User: What surface does this 64-residue minibinder cover on its target, a dTTP/UTP pyrophosphatase from Bacteroidota?

Target: MKLLLGSNSPRRNELLAQMGYTFKKVAIDCDEAFDIEMPATEVAEYLARQKSNAYITLQKNELLITADTVVISNNTILNKPQNRDEAFQMLSQLSNATHLVQTGFCLRTLEKTISSECITEVTVHVLSPEEIYFYIDKYKPYDKAGAYGIQEWFGLAKVKHLKGCYFNVVGLPCSAIHKRLKDDYGV

Starting binder: SLSAEYRRMIEATNREQKALTREFKAAKKAGDRVKARAAFRQMPFNVPLMERLFDLEYEASQLE

Backbone model:
Amino acid sequence: MKLLLGSNSPRRNELLAQMGYTFKKVAIDCDEAFDIEMPATEVAEYLARQKSNAYITLQKNELLITADTVVISNNTILNKPQNRDEAFQMLSQLSNATHLVQTGFCLRTLEKTISSECITEVTVHVLSPEEIYFYIDKYKPYDKAGAYGIQEWFGLAKVKHLKGCYFNVVGLPCSAIHKRLKDDYGV
Amino acid sequence: SLSAEYRRMIEATNREQKALTREFKAAKKAGDRVKARAAFRQMPFNVPLMERLFDLEYEASQLE
């Protein structure tokens, strides 16, 4: 079974490799589009499936892994911030609150497709405006949903509590994927 | 062959999805909410069509 990772995320690539898997990265030509009226908790799995469907060249003995991660606060999705002001607003919203990090994933062979999701609750300490600007200006979190990375100062200094998988917040629900690869595909 | 017909349908469906995604993104950039929703609603990936075509192609190939 040849594993294919349909993701450009360096974090997902590193996590899958650290689990001991050998795999090839493949490009997925799929832009993110979802209905604004879709419940926020359904979006990540929906997008992971759409990415999988966009890969139309899957071969015999290949297994495609696709994933999508969203940050959900106050029942809305926080995308990647476009600028410093947007990053500030997002981090202000996450301050002194609990938000969700949800990853959907899809595992597909020619014989079988499964998809699932993983949710982690992240509780954040109070962030002062000075701390928010310090983080934004030093770490430039414009490539991160919700304007933060858990492995950076934000996670070290300001995350009070996690309920769920830590690696899900990094970018991939490793234990869930490992279990499904073994149980459903014998990998 | 039958599997070749399903392959053509898969390719056509993928092209339609890409074209509608381009329309969706252009409409969003232009601020045209009505056009954006119309393009989104037409996307074949919103229903399990592609999954079904993958299954049909595979099943047909096993009989050939």
């Amino acid at each position: 079974m040849k594993l294919l990772l349909g993701s450009n995320s360096p974090r997902r690539n590193e996590l899958l490799a650290q689990m001991g898997y050998t795999f090839k990265k493949v490009a997925i030509d799929c832009d993110e589009a979802f209905d604004i009226e879709m419940p926020a908790t359904e979006v990540a799995e929906y997008l992971a499936r759409q990415k999988s469907n966009a890969y139309i060249t899957l071969q015999k003995n290949e297994l495609l892994i696709t994933a999508d991660t969203v940050v959900i606060s106050n029942n809305t999705i926080l995308n990647k911030p476009q600028n410093r002001d947007e990053a500030f607003q997002m981090l202000s919203q996450l301050s002194n609150a609990t938000h969700l990090v949800q990853t959907g994933f899809c595992l597909r062979t020619l014989e079988k497709t499964i998809s699932s999701e993983c949710i982690t609750e992240v509780t954040v300490h109070v962030l002062s405006p000075e701390e928010i600007y310090f983080y934004i200006d030093k770490y430039k979190p414009y490539d991160k949903a919700g304007a933060y990375g858990i492995q950076e100062w934000f996670g070290l200094a300001k995350v009070k509590h996690l309920k769920g998988c830590y690696f899900n917040v990094v970018g991939l629900p490793c234990s869930a994927i490992h279990k499904r690869l073994k149980d459903d595909y014998g990998v | 062959s039958l599997s070749a017909e399903y392959r053509r349908m898969i390719e056509a469906t993928n092209r339609e999805q890409k074209a509608l995604t381009r329309e969706f993104k252009a409409a969003k950039k232009a601020g045209d909410r009505v056009k954006a929703r119309a393009a989104f609603r037409q996307m074949p990936f919103n229903v399990p069509l592609m999954e079904r075509l993958f299954d049909l192609e595979y099943e047909a190939s096993q009989l050939e």

Expert: Its two helices cover the target's acidic loop from Asp29 to Glu37, the helix from Tyr46 to Ala54, and a patch around Ile56, Arg108 and Leu110. All structures and outcomes here are computed predictions, not measurements. Each candidate is compared with the parent, the best design so far.

User: Would F54A tighten or loosen the binder's predicted grip?

Expert: Loosen it greatly. Phe54, on the binder's second helix, rests against the target's Asn53, Ile56 and Arg108. Alanine only grazes target Leu110, the pose shifts, and binder Glu51 loses its hydrogen bond to target Asn53. The ring probably anchors this end.

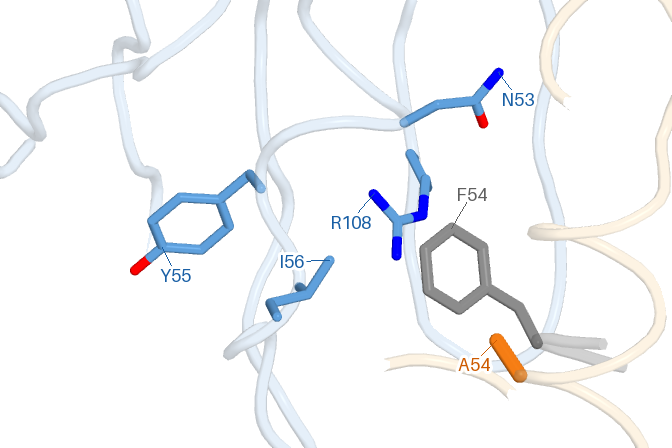
F54A beside target Asn53, Ile56 and Arg108, with the old side chain gray, the new one orange and target residues blue. Each close-up shows one of several predicted models, with close polar atoms joined by dashes; the text goes by what most predictions agree on, which may be fewer bonds.

User: Does the candidate with N14H and K28E outperform the parent?

Expert: Yes, it is predicted to, and it becomes the parent. On the first helix, Asn14 touches target Ile56; histidine also reaches Asp29 and Ala54, hydrogen-bonding to the Ala54 backbone. Position 28 makes no lasting contact either way. Histidine looks the likelier contributor, but neither mutation is tested alone.

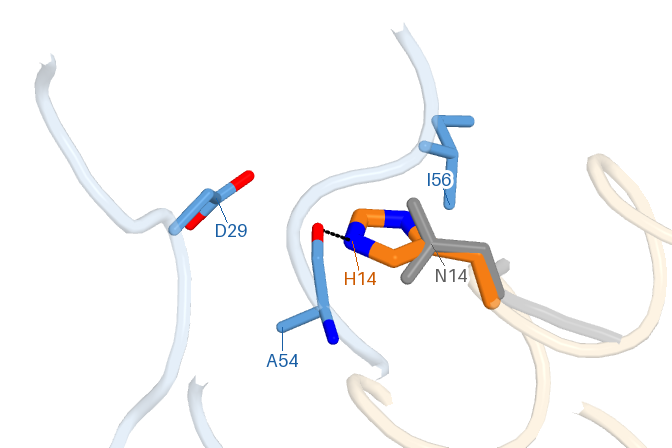
N14H with target Asp29, Ala54 and Ile56.

User: Does E59Q weaken or strengthen the association?

Expert: Neither, in the model, so the parent stays. Both side chains at this second-helix position sit clear of the target, which may be why the charge matters little. Binder His14 loses contact with target Asp29 at no evident cost.

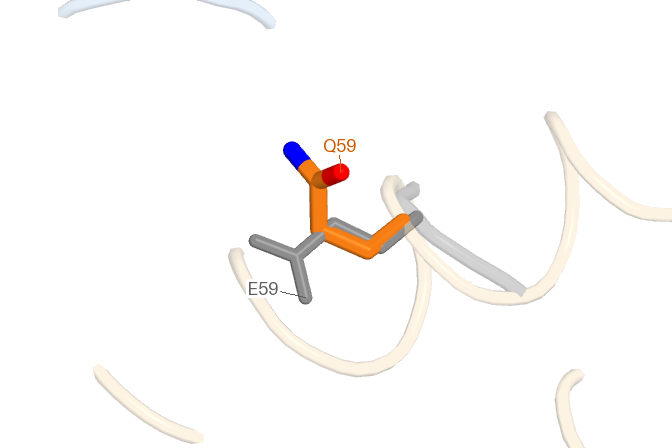
E59Q, with no target residue close enough to draw.

User: Should K18E be considered a downgrade?

Expert: Yes, a large predicted downgrade. Lys18, on the first helix, forms a salt bridge with target Asp29. Glutamate yields no reliable pose, plausibly because it replaces attraction with repulsion beside an acidic loop.

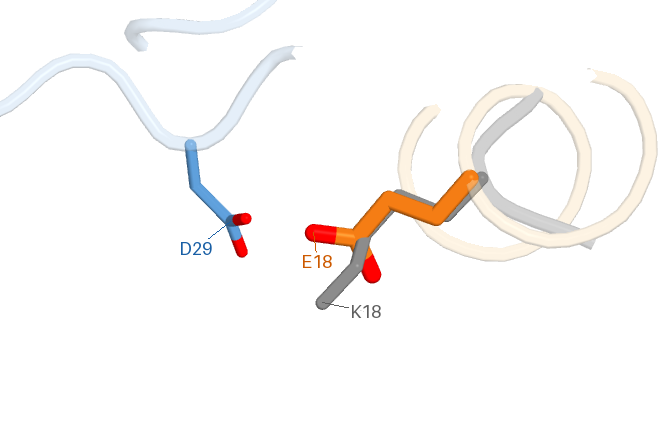
K18E laid onto the parent's pose, beside target Asp29.

User: Is binding preserved, improved or reduced following F54K?

Expert: Sharply reduced, by prediction. Lysine still touches target Ile56 and hydrogen-bonds to the Tyr55 backbone, but gives up the ring's packing on Asn53 and Arg108 and brings positive charge near that arginine. Together with alanine's result, this suggests a need for a broad, uncharged side chain.

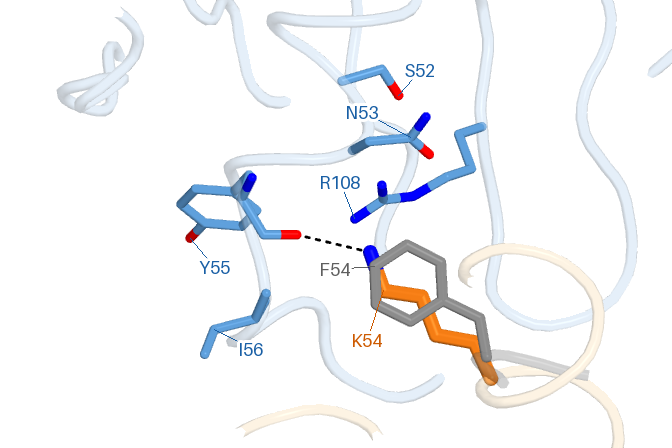
F54K with target Asn53, Tyr55, Ile56 and Arg108.

User: Would E51Y tighten or loosen the grip?

Expert: Loosen it considerably, the model says. Glu51, on the second helix, hydrogen-bonds to target Asn53. Tyrosine loses that bond while lying against Asn53, Arg108 and Thr113. The wider contact apparently cannot replace a carboxylate on this polar surface.

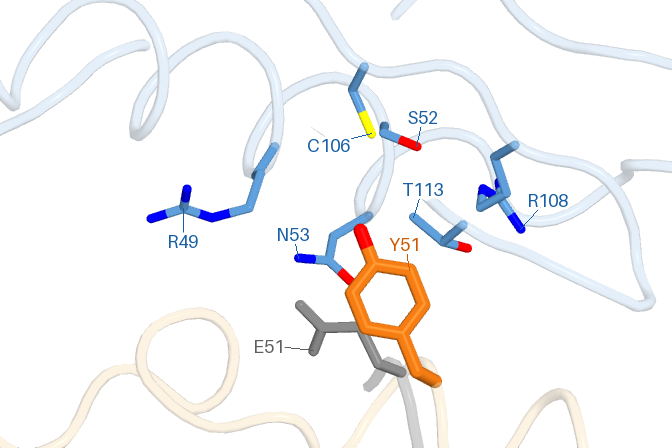
E51Y with target Arg49, Asn53, Arg108 and Thr113.

User: Does T21K with N46F outperform the parent?

Expert: No, it is expected to underperform by far. First-helix Thr21 rests on target Asp31, whereas lysine merely brushes Cys30 and Asp31. Second-helix Asn46 hydrogen-bonds to target Tyr46, whereas phenylalanine finds no stable partner. Binder Val47 gains contacts, but His14 and Lys18 lose some. Either mutation could be responsible.

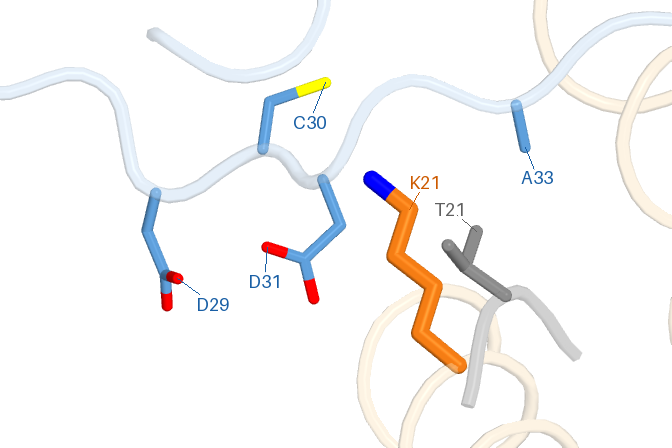
T21K beside target Cys30 and Asp31.

User: Does Y58F weaken or strengthen the association?

Expert: Neither, by prediction, and tyrosine stays. Near the end of the second helix, Tyr58 lies against target Leu110 and Glu111 and hydrogen-bonds to the latter. Phenylalanine keeps the packing without the bond, so the hydroxyl seems dispensable.

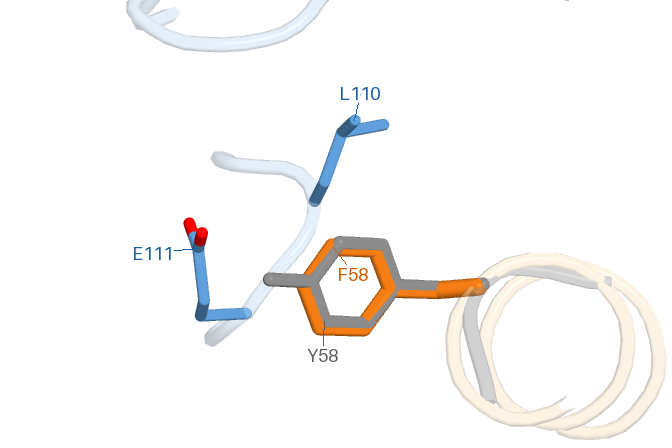
Y58F with target Leu110 and Glu111.

User: Is I10L with F45L a downgrade?

Expert: Yes, a severe one in the model. First-helix Ile10 touches target Ile56, and second-helix Phe45 covers target Gln50, Asn53 and Ala54. With leucine at both, no dependable pose emerges. Shape may matter beyond hydrophobicity, though the mutations' effects cannot be separated.

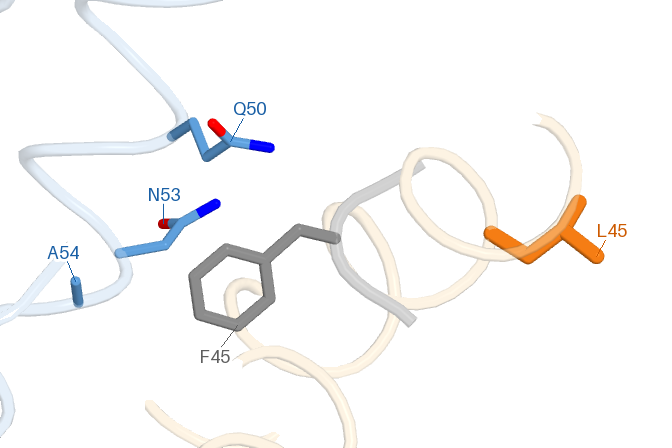
F45L laid onto the parent's pose, near target Gln50, Asn53 and Ala54.

User: Is binding preserved, improved or reduced following A36S?

Expert: Improved, by prediction, making this the parent. Neither residue at this second-helix position holds a target contact. Elsewhere, binder Gln17 gains a hydrogen bond to target Gln50, and binder Phe24 gains packing on target Phe34 and Asp35. Binder His14 loses its backbone hydrogen bond, and both it and Lys18 stop packing on target Asp29. The benefit may be indirect, through how the helices settle.

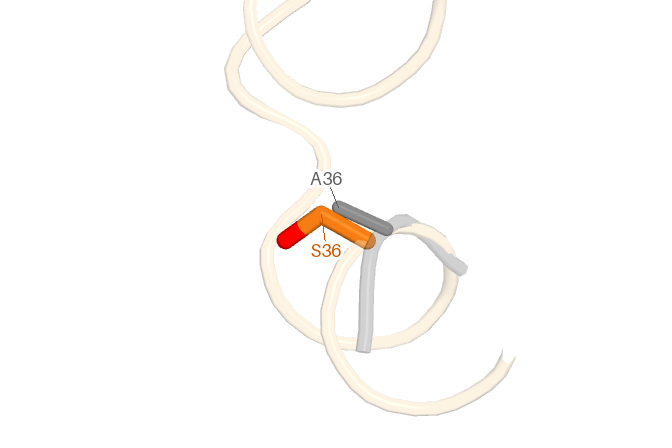
A36S, with no target residue near enough to show.

User: Would E16D tighten or loosen the grip?

Expert: Loosen it, in the prediction. Neither side chain at this first-helix position engages the target. The contacts that binder Gln17 and Phe24 have just gained disappear, while others form. Aspartate suits helices less well than glutamate, which might matter, but the contacts give no clear explanation.

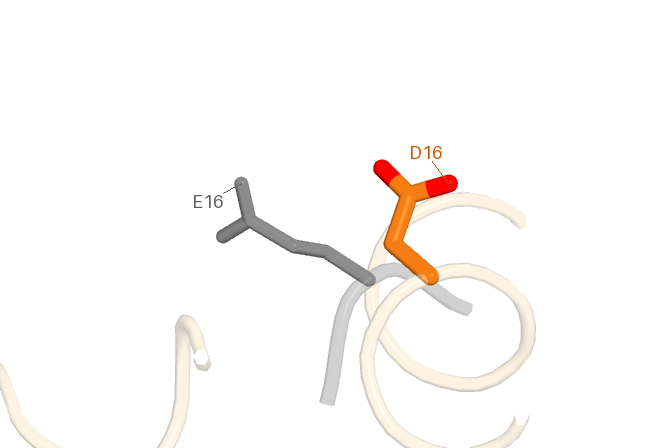
E16D, with no target residue in drawing range.

User: Does M50S outperform the parent?

Expert: No, its predicted binding is far weaker. Met50, on the second helix, leans on target Asn53, and the short, polar serine loses that contact. Binder Gln17 and Phe24 again lose their recent gains.

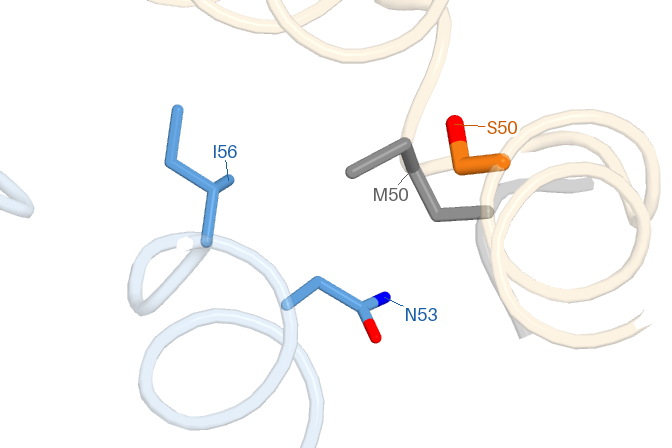
M50S near target Asn53 and Ile56.

User: And does M50A weaken or strengthen the association?

Expert: It greatly weakens the modelled association. Alanine does still touch target Asn53, so contact alone is not enough, and serine's polarity is unlikely to be the whole story. Both small residues probably leave empty the space methionine fills.

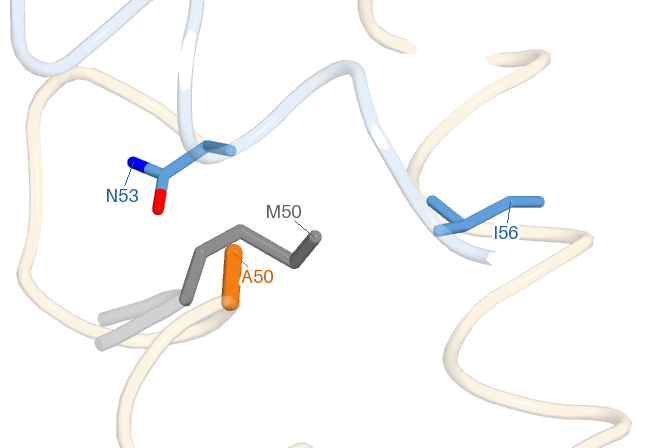
M50A near target Asn53 and Ile56.

User: Should H14L count as a downgrade?

Expert: Yes, a large computed one. In this parent, binder His14 sits against target Ala54 and Ile56; with leucine, the binder has no credible pose. Since asparagine also supports a pose, the site may prefer a flat, polar group beside the target's backbone.

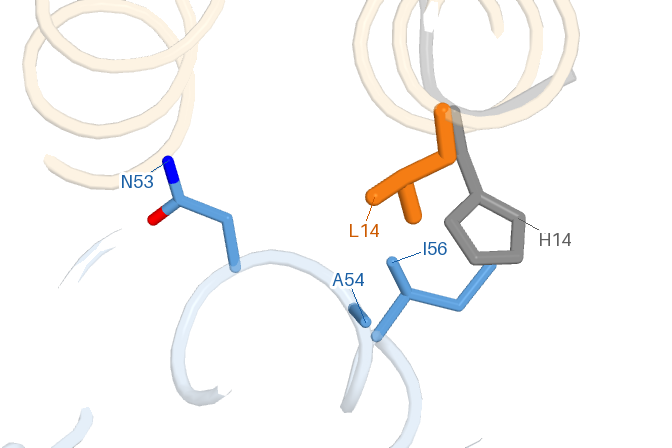
H14L laid onto the parent's pose, near target Asn53, Ala54 and Ile56.

User: Is binding preserved, improved or reduced following E51F?

Expert: Heavily reduced, the model predicts. Binder Glu51 now forms a salt bridge with target Arg49. Phenylalanine trades it for packing on Ser52, Asn53, Arg108 and Thr113. As with tyrosine, a ring seems a poor exchange for the acid's polar interactions.

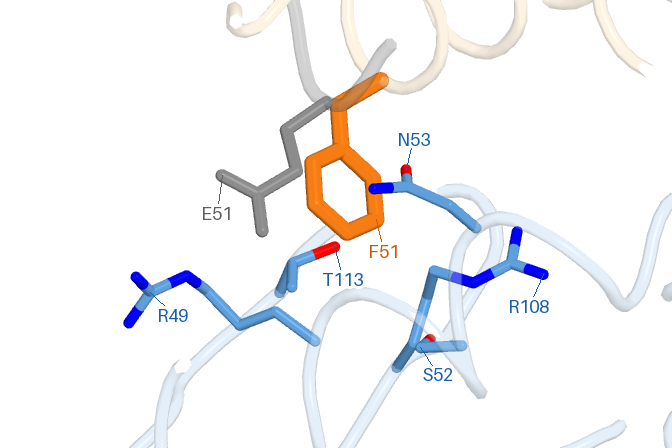
E51F with target Arg49, Ser52, Asn53, Arg108 and Thr113.

User: Would F24Y tighten or loosen the grip?

Expert: A marked loosening is predicted. First-helix Phe24 nestles against target Ala33, Phe34 and Asp35. Tyrosine hydrogen-bonds to the Phe34 backbone but packs only on Ala33, and binder Arg33 loses its salt bridge to target Asp35. Accommodating the hydroxyl may disturb the fit along this loop.

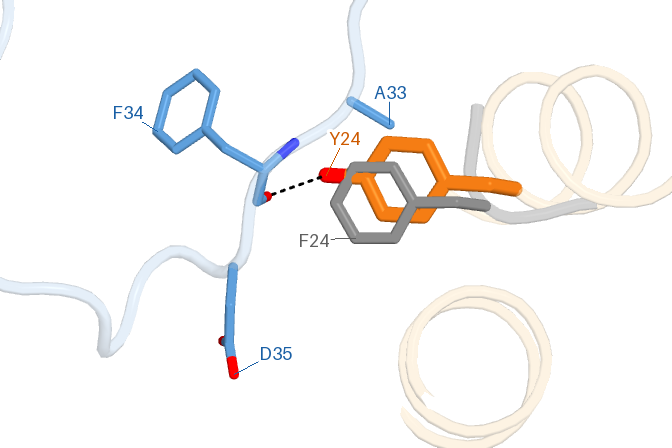
F24Y with target Ala33, Phe34 and Asp35.

User: Does P44H outperform the parent?

Expert: Yes, in predicted binding, and it is kept. Second-helix Pro44 only skims target Met38 and Tyr46, while histidine settles against Tyr46. Binder Gln17 and Val47 lose their contacts with target Gln50. Ring-to-ring packing could explain the gain, as could removing a proline from a helix.

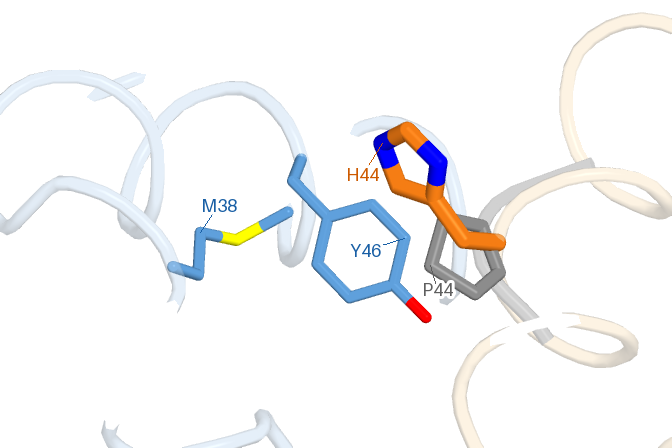
P44H with target Met38 and Tyr46.

User: Which design is best overall?

Expert: This last parent, carrying N14H, K28E, A36S and P44H. It has a confidently modelled interface and far better predicted binding than the start.

Final binder: SLSAEYRRMIEATHREQKALTREFKAAEKAGDRVKSRAAFRQMHFNVPLMERLFDLEYEASQLE

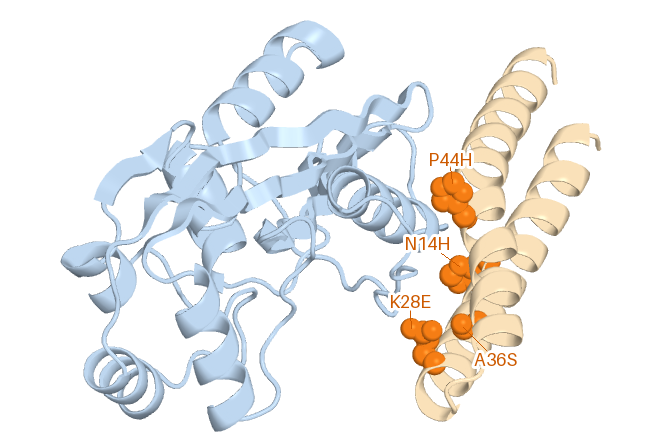
The final complex, with the target pale blue, the binder pale orange and side chains changed from the start as orange spheres.

User: What does this target want from a binder?

Expert: The predictions favor positive charge facing the target's acidic loop: binder Lys18 pairs with Asp29, and binder Arg33 and Arg37, neither mutated here, pair with Asp35 or Glu37. Binder Glu28 sits near the like-charged Asp35, so its value is uncertain. Opposite target Arg49, they favor glutamate at binder position 51.

For packing, they favor the binder's Phe24 on the loop, His44 on target Tyr46, Met50 on target Asn53, His14 beside target Ala54 and Ile56, and Phe54 between target Asn53, Ile56 and Arg108. Either tyrosine or phenylalanine serves at binder position 58.

On the binder, they argue against an acid at 18, rings at 51, small residues at 50, alanine or lysine at 54, leucine at 14 and tyrosine at 24. Positions away from the target deserve care too, since the predictions favor serine at 36 and disfavor aspartate at 16.